The target is a bacterial site-specific DNA-methyltransferase (adenine-specific).

Target sequence: MIINEQLKEISLQEQQHFIEKADKMLFLNKNLQELSQKFQRLLTRKFELEKLTTKLQDWFLLDFSYLIKELKKVKIKLSLKDEVEWEEIFLEKKEEAEKVKNEIEMTDKEIDGMVYELYGLNEKEVKIIEKT

Starting minibinder sequence: NSGSEEERAAWEEEVSELTATGAMILKRLIRMRGESEEAKPASSEIMQLAHMMLLLLQEMRKLTPEEARELLEEYERLRRQAEEIEEEWKRQ

The two are predicted to dock like this:
């Protein structure tokens, strides 16, 4: 008797379900890249920068005070008026990027769950996989 | 007699590790397709291989290591085949 009754045969329908999740991930990754590049262009155009530091490239991971610190490192200091305008823009674009990032993380977790259920993995086996 | 118990426990652990390996291959396949529009029908081929590997695992769980020797060899062959398809895709 098989102890792991969760093991299932892969059907064509399940194969398509995995493909649909992968296609959703592709769409989300493209969206995040586009949002990221759009704000990066705002930075490079406004401040006439040839390139961005690694942290400025990943701007949506920063809070606004850290963004200001990074700009100071490349000799850019905002006026109070500019700070108010840029904070509003930054927080709006950061929220958009965070929503997409959260959807990516959720979808990746759903894919993991689908694989674990298909293979009928117990907790020990899941821990092995998640450590790699 | 207690050797038989130890052999069965070792076999159950080996099959468990093989099951985790199969799941990891499937996760890699799905991730590959989510990262590139040009991840081709190769993902479908790997899905079919993963399915066959799962069936072999189900049969190996019912058997002793000696009875399962040929199934294990086939499982390893399929795993290598899946890895070759993945590597071919990466070279594009």
């Amino acid at each position: 008797m098989i102890i792991n009754e969760q093991l299932k045969e892969i059907s064509l329908q399940e194969q398509q379900h995995f493909i649909e999740k992968a296609d959703k991930m592709l769409f989300l990754n493209k969206n995040l890249q586009e949002l990221s590049q759009k704000f990066q262009r705002l930075l490079t155009r406004k401040f006439e920068l040839e390139k961005l530091t690694t942290k400025l490239q990943d701007w949506f991971l920063l809070d606004f005070s850290y963004l200001i610190k990074e700009l100071k490192k490349v000799k850019i200091k905002l006026s109070l008026k500019d700070e108010v305008e840029w904070e509003e823009i930054f927080l709006e674009k950061k929220e958009e990027a965070e929503k997409v990032k959260n959807e990516i993380e959720m979808t990746d977790k759903e894919i993991d769950g689908m694989v674990y259920e298909l293979y009928g993995l117990n907790e020990k086996e899941v821990k092995i996989i998640e450590k790699t | 007699n207690s050797g038989s118990e130890e052999e069965r426990a070792a076999w159950e652990e080996e099959v468990s590790e093989l099951t985790a390996t199969g799941a990891m291959i499937l996760k890699r396949l799905i991730r590959m397709r989510g990262e590139s529009e040009e991840a081709k029908p190769a993902s479908s081929e790997i899905m079919q291989l993963a399915h066959m590997m799962l069936l072999l695992l189900q049969e190996m769980r019912k058997l002793t290591p000696e009875e399962a020797r040929e199934l294990l060899e086939e499982y390893e062959r399929l795993r290598r085949q899946a890895e070759e398809i993945e590597e071919e895709w990466k070279r594009q």

Nothing here is measured: every structure and every effect on binding is a computed prediction.

## Variant 1: Gly34→Arg

Would the binder with Gly34→Arg hold the target better or worse than the running best, our starting design?

Result: Far worse, by prediction. Gly34, in the binder's first helix, forms a backbone-to-backbone hydrogen bond with target Leu26. With arginine, no reliable bound arrangement emerges. Such a close approach probably leaves too little room for a long, charged side chain.

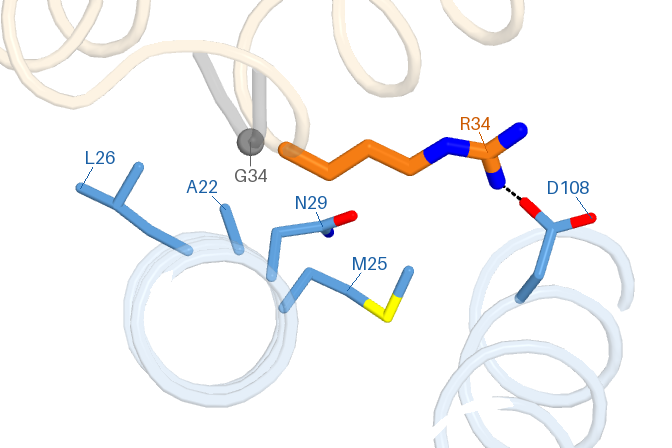
Gly34→Arg near target Ala22, Met25, Leu26 and Asn29, with old side chains gray, new ones orange and target residues blue. Throughout, dashed lines are the polar contacts of just the one model drawn; the text follows the consensus of the predictions, so the two can differ.

## Variant 2: Ala23→Tyr

Does Ala23→Tyr cost us anything in binding?

Result: Yes, a large loss is predicted. Ala23, also in the first helix, rests against target Tyr119 and Leu121. With tyrosine, the binder cannot be placed with confidence, suggesting that a space suited to a methyl group cannot take a ring.

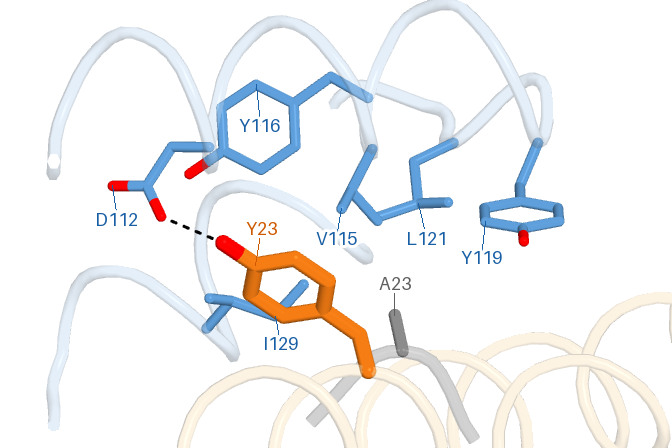
Ala23→Tyr with target Val115, Tyr116, Tyr119 and Leu121.

## Variant 3: Glu35→Asp

Does Glu35→Asp bring about stronger binding than that of the running best?

Result: No, predicted binding is about the same. Glu35, in the binder's first helix, only grazes target Leu26; the shorter aspartate grazes Leu26 and Asn29. Binder Ser16 stops packing against target Glu125, at no evident cost. We keep the starting design.

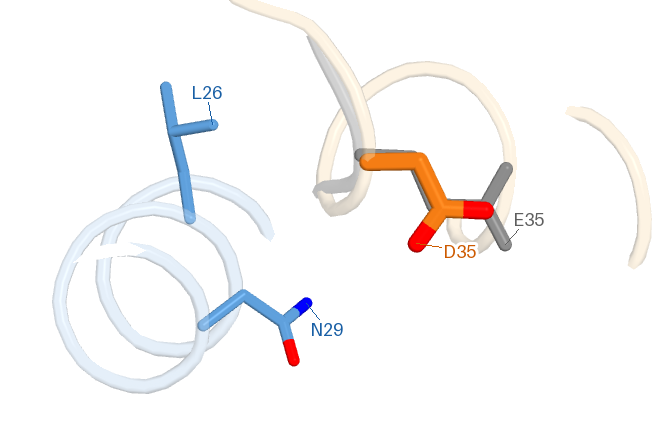
Glu35→Asp beside target Leu26 and Asn29.

## Variant 4: Glu35→Gln

Weaker or stronger: the binder with Glu35→Gln?

Result: Neither, in the model. Glutamine drops the charge and brushes target Leu26 and Asn29, while binder Gly22 gains a backbone hydrogen bond to target Tyr119. Neither length nor charge seems to matter much at this fringe position, and the mutation is set aside.

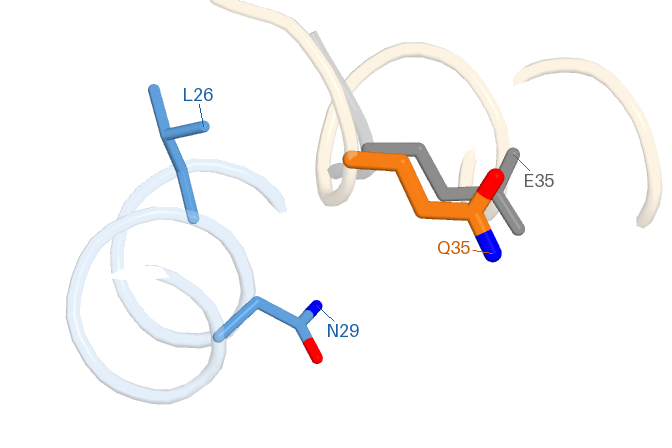
Glu35→Gln beside target Leu26 and Asn29.

## Variant 5: Lys27→Leu

Gain, loss or no change from Lys27→Leu?

Result: A predicted gain. Lys27, in the binder's first helix, forms a salt bridge with target Asp112, hydrogen-bonds to Tyr116 and lies against Val115 and Ile129. Leucine instead packs against Ile111, Asp112 and Val115, and binder Arg31 takes over the salt bridge. The likely benefit is that a hydrophobic patch gets a hydrophobic partner while Asp112 stays paired. This becomes the running best.

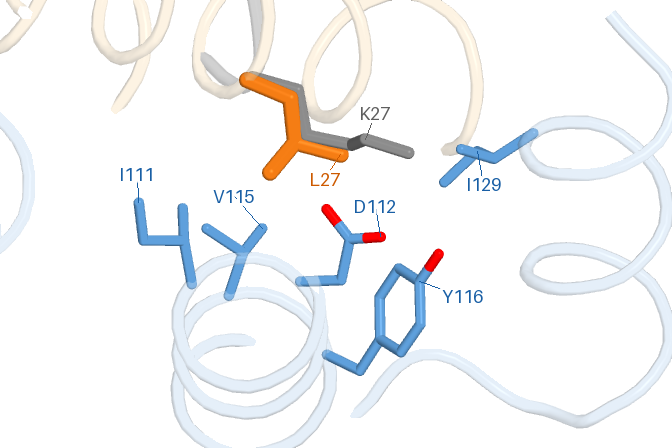
Lys27→Leu among target Ile111, Asp112, Val115, Tyr116 and Ile129.

## Variant 6: Glu35→Gln

What should we expect from Glu35→Gln now that the binder carries Leu27?

Result: Binding is likely comparable to the running best. Glutamine again adds only a glancing touch on target Asn29 to that on Leu26, and we keep glutamate.

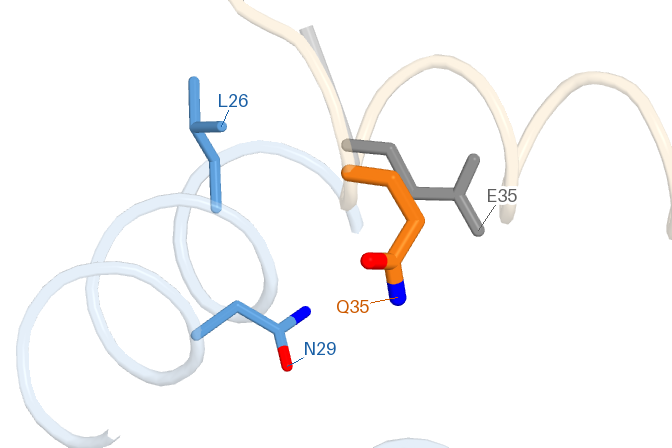
Glu35→Gln in the Leu27 binder, beside target Leu26 and Asn29.

## Variant 7: Arg61→Gln

Would the Arg61→Gln variant bind better or worse than the running best?

Result: Neither; the prediction is about the same. Arg61, in the binder's second helix, forms a salt bridge with target Glu125, whereas glutamine finds no lasting partner. Elsewhere, binder Gly22 and Ala23 gain contact with target Tyr119 and binder His51 with Glu14, while binder Thr19 leaves Leu121. The bridge may be worth little, or these shifts may offset its loss. Arg61 stays.

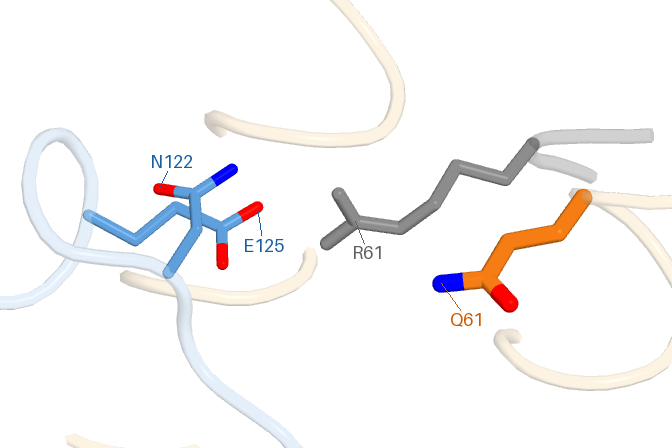
Arg61→Gln near target Asn122 and Glu125.

## Variant 8: Leu54→Phe

Is there a price in binding for Leu54→Phe?

Result: Yes, modelled binding falls. Leu54, in the binder's second helix, lies against target Tyr119. Phenylalanine reaches Leu118 as well, and binder Ala23 and Met47 gain contact with target Tyr119 and Ile19, respectively. The added contacts do not explain the loss; perhaps the rigid ring fits less comfortably.

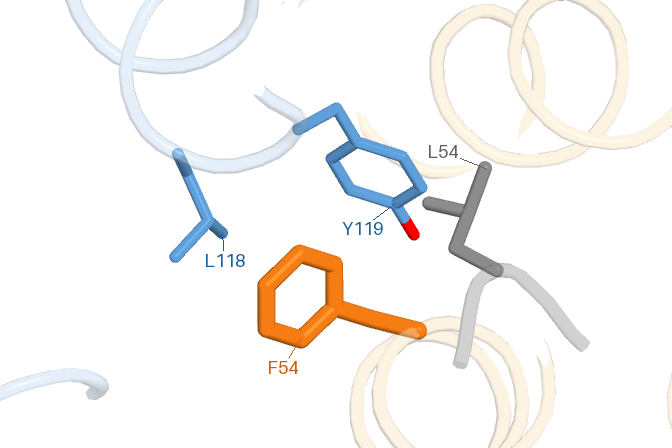
Leu54→Phe against target Leu118 and Tyr119.

## Variant 9: His51→Thr

Does His51→Thr strengthen binding?

Result: No, binding is predicted to weaken. From the binder's second helix, His51 packs against target Ile10 and Tyr119 and hydrogen-bonds to the latter. Threonine touches only Ser11. Binder Gly22 and Ala23 pick up Tyr119, but binder Leu27 loses Ile111. Threonine is probably too short to supply histidine's combination of packing and hydrogen bonding.

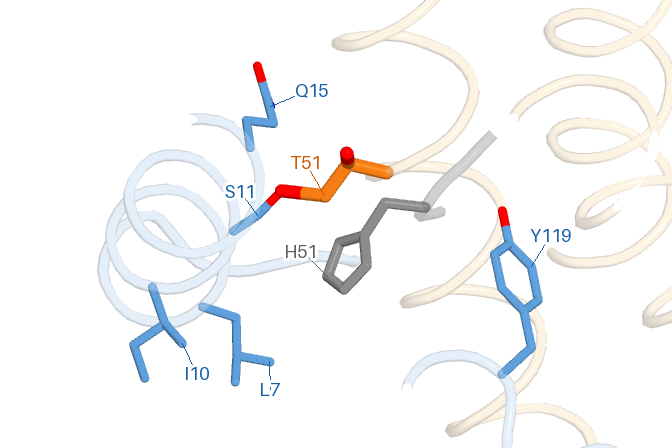
His51→Thr with target Ile10, Ser11 and Tyr119.

## Variant 10: Leu55→Arg

Does Leu55→Arg leave the binder weaker or stronger?

Result: Neither, as computed. Leu55, in the binder's second helix, touches target Leu7. Arginine keeps that contact and adds a salt bridge to Glu14, which also gains a hydrogen bond from binder His51. The cost of stripping water from charged groups may cancel the benefit. We keep leucine.

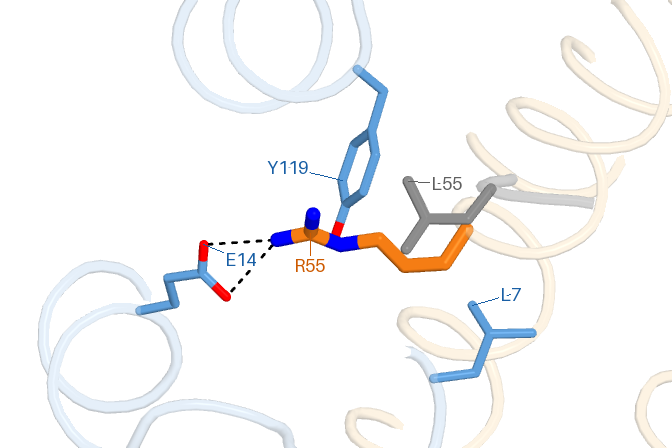
Leu55→Arg with target Leu7, Glu14 and Tyr119.

## Variant 11: Gly34→Met and Arg61→Glu

Gain, loss or no change from Gly34→Met together with Arg61→Glu?

Result: A predicted loss. Binder Met34 packs against target Ala22 and Met25 but gives up the backbone hydrogen bond with Leu26, and binder Glu61 loses the bridge to Glu125. Binder Thr19 and Met24 leave target Leu121 and Thr132, while binder Leu55 gains Lys8. Crowding at 34 or repulsion between glutamates could be responsible; this pair cannot separate them.

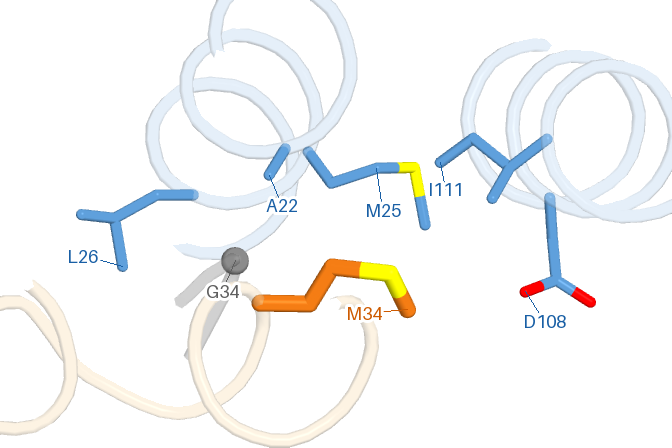
Gly34→Met near target Ala22, Met25 and Leu26.

## Variant 12: Ser16→Asn and His51→Tyr

What is the expected outcome of Ser16→Asn with His51→Tyr?

Result: Binding is likely much impaired. In the binder's first helix, Asn16 still touches target Glu125 but lacks serine's hydrogen bond to it. Binder Tyr51 trades histidine's hold on Ile10 and Tyr119 for contact with Ser11, although binder Ala23 gains Tyr119. The change at 51 echoes threonine, but either mutation could contribute.

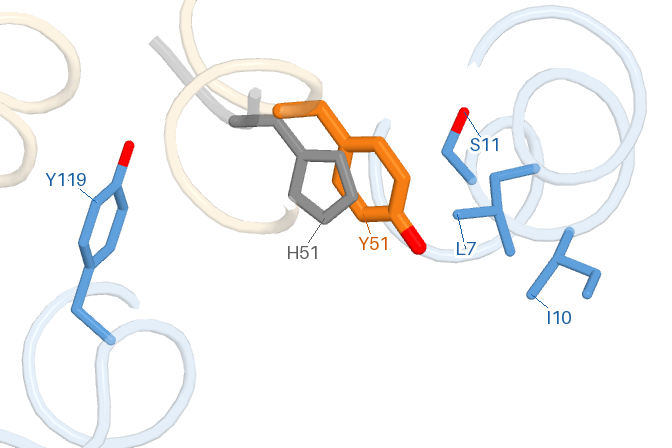
His51→Tyr with target Ile10, Ser11 and Tyr119.

## Variant 13: Gly34→Ala

Would Gly34→Ala bind better or worse than the running best?

Result: Neither; it is predicted to be about level. Alanine preserves the backbone hydrogen bond with target Leu26, adds one to Asn29 and nestles against Ala22 and Met25. Set beside arginine and methionine, this suggests room for a methyl group but not much more. Gly34 stays.

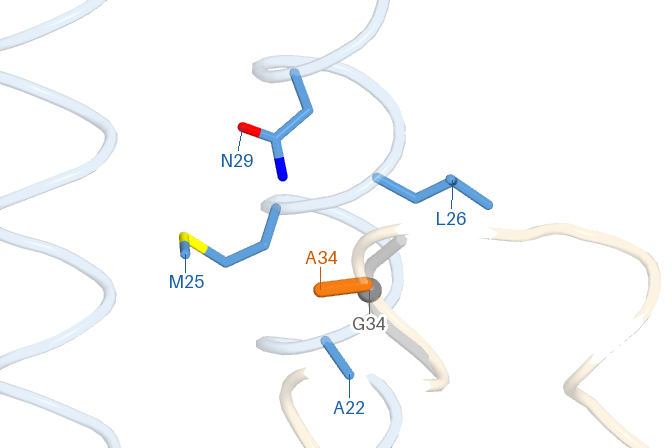
Gly34→Ala among target Ala22, Met25, Leu26 and Asn29.

## Variant 14: Arg33→Lys

Does Arg33→Lys cost us any binding?

Result: No, predicted binding holds. Arg33, in the binder's first helix, touches target Ala22 and forms a salt bridge with Asp23. Lysine loses the bridge but packs against both Ile19 and Ala22, which may compensate. The running best is unchanged.

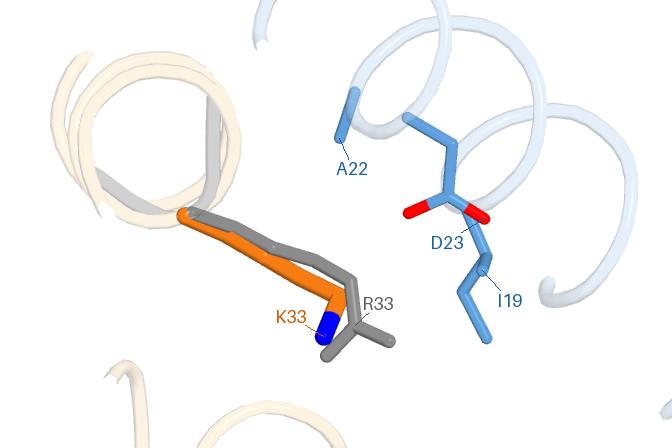
Arg33→Lys with target Ile19, Ala22 and Asp23.

## Variant 15: Glu35→Gln and Gln48→Leu

Do Glu35→Gln and Gln48→Leu together bring about stronger binding?

Result: Yes, stronger binding is predicted. Binder Gln35 still only skims target Leu26 and Asn29. In the second helix, Gln48 hardly reaches target Gln15, whereas leucine settles against Ser11 and Leu12. Binder His51 gains Gln15 and loses Ile10, binder Met52 gains Lys8, and binder Leu55 gains Tyr119.

Since Glu35→Gln alone makes no difference on this same background, the new hydrophobic packing of Leu48 is the probable cause. Both mutations enter the running best.

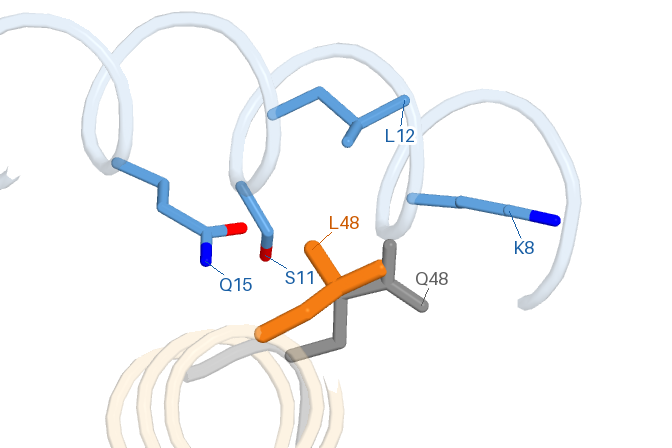
Gln48→Leu with target Lys8, Ser11, Leu12 and Gln15.

## Variant 16: Ser44→Ala

Weaker or stronger: the binder with Ser44→Ala?

Result: Much weaker, by prediction. Ser44, in the binder's second helix, shares a hydrogen bond involving the backbone with target Gln15; alanine makes no stable contact. Binder Leu48 also leaves Ser11 and Leu12, and binder Ala20 leaves Glu125, despite new contacts from binder Thr19, Ala23 and Ala50 to Tyr119. The serine may help seat the whole helix.

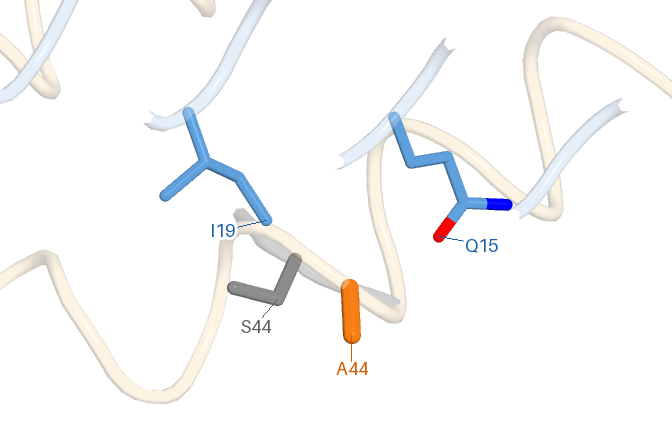
Ser44→Ala near target Gln15 and Ile19.

## Variant 17: Leu54→Tyr and Leu55→Met

Gain, loss or no change from Leu54→Tyr with Leu55→Met?

Result: A large predicted loss. Binder Tyr54 stays against target Tyr119, but binder Met55 exchanges leucine's contacts with Leu7, Ile10 and Tyr119 for Gln6. Again Leu48 and Ala20 lose their target partners, while binder Ala23 and Ala50 gain Tyr119 and His51 gains Leu118. The helix seems to shift. A ring at 54 is suspect after phenylalanine, but the blame cannot be divided.

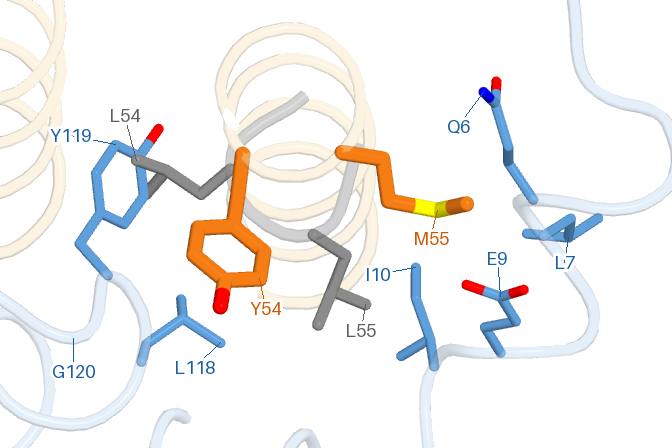
Leu54→Tyr and Leu55→Met with target Gln6, Leu7, Ile10, Leu118 and Tyr119.

## Variant 18: Gln81→Glu

How should Gln81→Glu compare with the running best?

Result: Binding is likely impaired. Position 81 lies in the binder's third helix, and neither residue keeps any contact with the target, so contacts offer no explanation. The added negative charge might act indirectly.

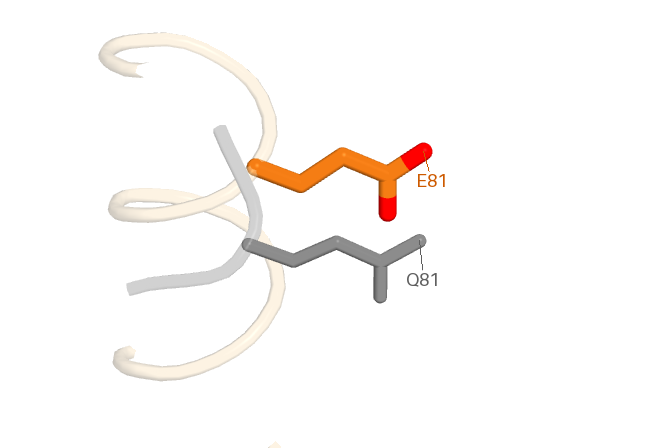
Gln81→Glu, with the old binder laid onto the new pose and no target residue close enough to draw.

## Variant 19: Arg77→Met

Would the Arg77→Met variant bind better or worse than the running best?

Result: Far worse, in the model. Arg77, in the binder's third helix, just brushes target Asn4, and methionine has no steady partner. Farther off, binder Ile30 loses target Ala22 and Arg33 loses Ile19 and Ala22, while binder Ala23, Ser43 and Met47 gain Tyr119, Ile19 and Phe18, respectively. The faint local contact cannot explain so large a drop; an indirect change in how the binder sits may.

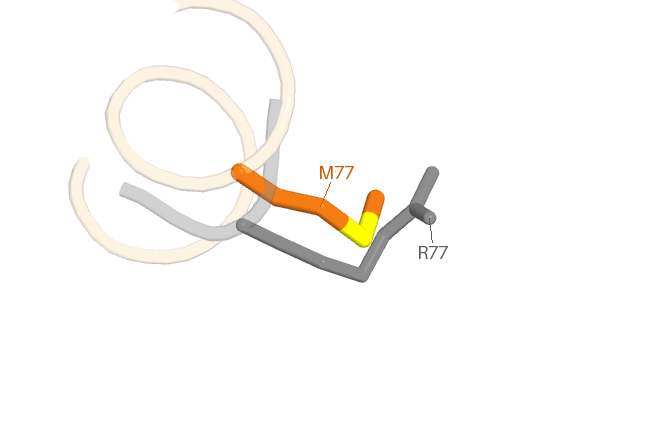
Arg77→Met, with the old binder laid onto the new pose and no target residue close enough to draw.

## What the target wants

The overall best is variant 15, carrying Lys27→Leu, Glu35→Gln and Gln48→Leu. It is predicted to bind far better than the starting design, with a confidently modelled interface.

Final sequence: NSGSEEERAAWEEEVSELTATGAMILLRLIRMRGQSEEAKPASSEIMLLAHMMLLLLQEMRKLTPEEARELLEEYERLRRQAEEIEEEWKRQ

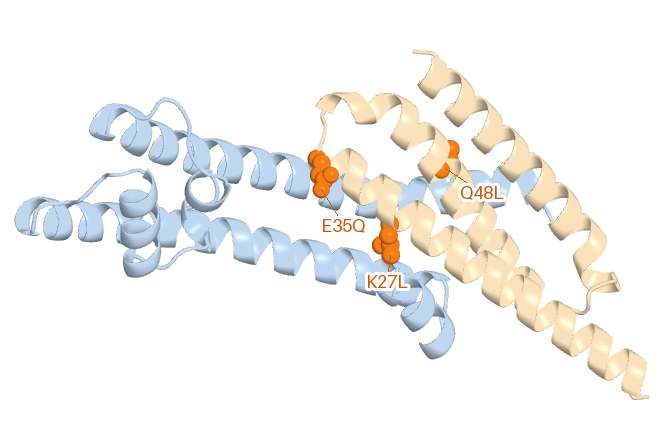
The final complex, with the target pale blue, the binder pale orange and side chains that differ from the start as orange spheres.

The predictions favor an interface carried by the binder's first two helices, with leucine on the target's hydrophobic patches. Binder Leu27 covers target Ile111 and Val115, Leu48 meets Ser11 and Leu12, and Leu54 and Leu55 gather around Tyr119. They also favor keeping well-placed polar partners: binder Ser44 for target Gln15, His51 for Tyr119, and Arg31 for Asp108 and Asp112.

Where the chains approach closely, the models prefer small residues: alanine at binder position 23, and glycine or alanine at 34. Position 35 is permissive, and making or breaking a salt bridge at 33, 55 or 61 can leave predicted binding unchanged.

The predictions argue against bulk at 23 and 34, aromatic rings at 54, and giving up Ser44 or His51, even when new contacts appear elsewhere. They also favor retaining binder Arg77 and Gln81, although these residues have little or no contact with the target.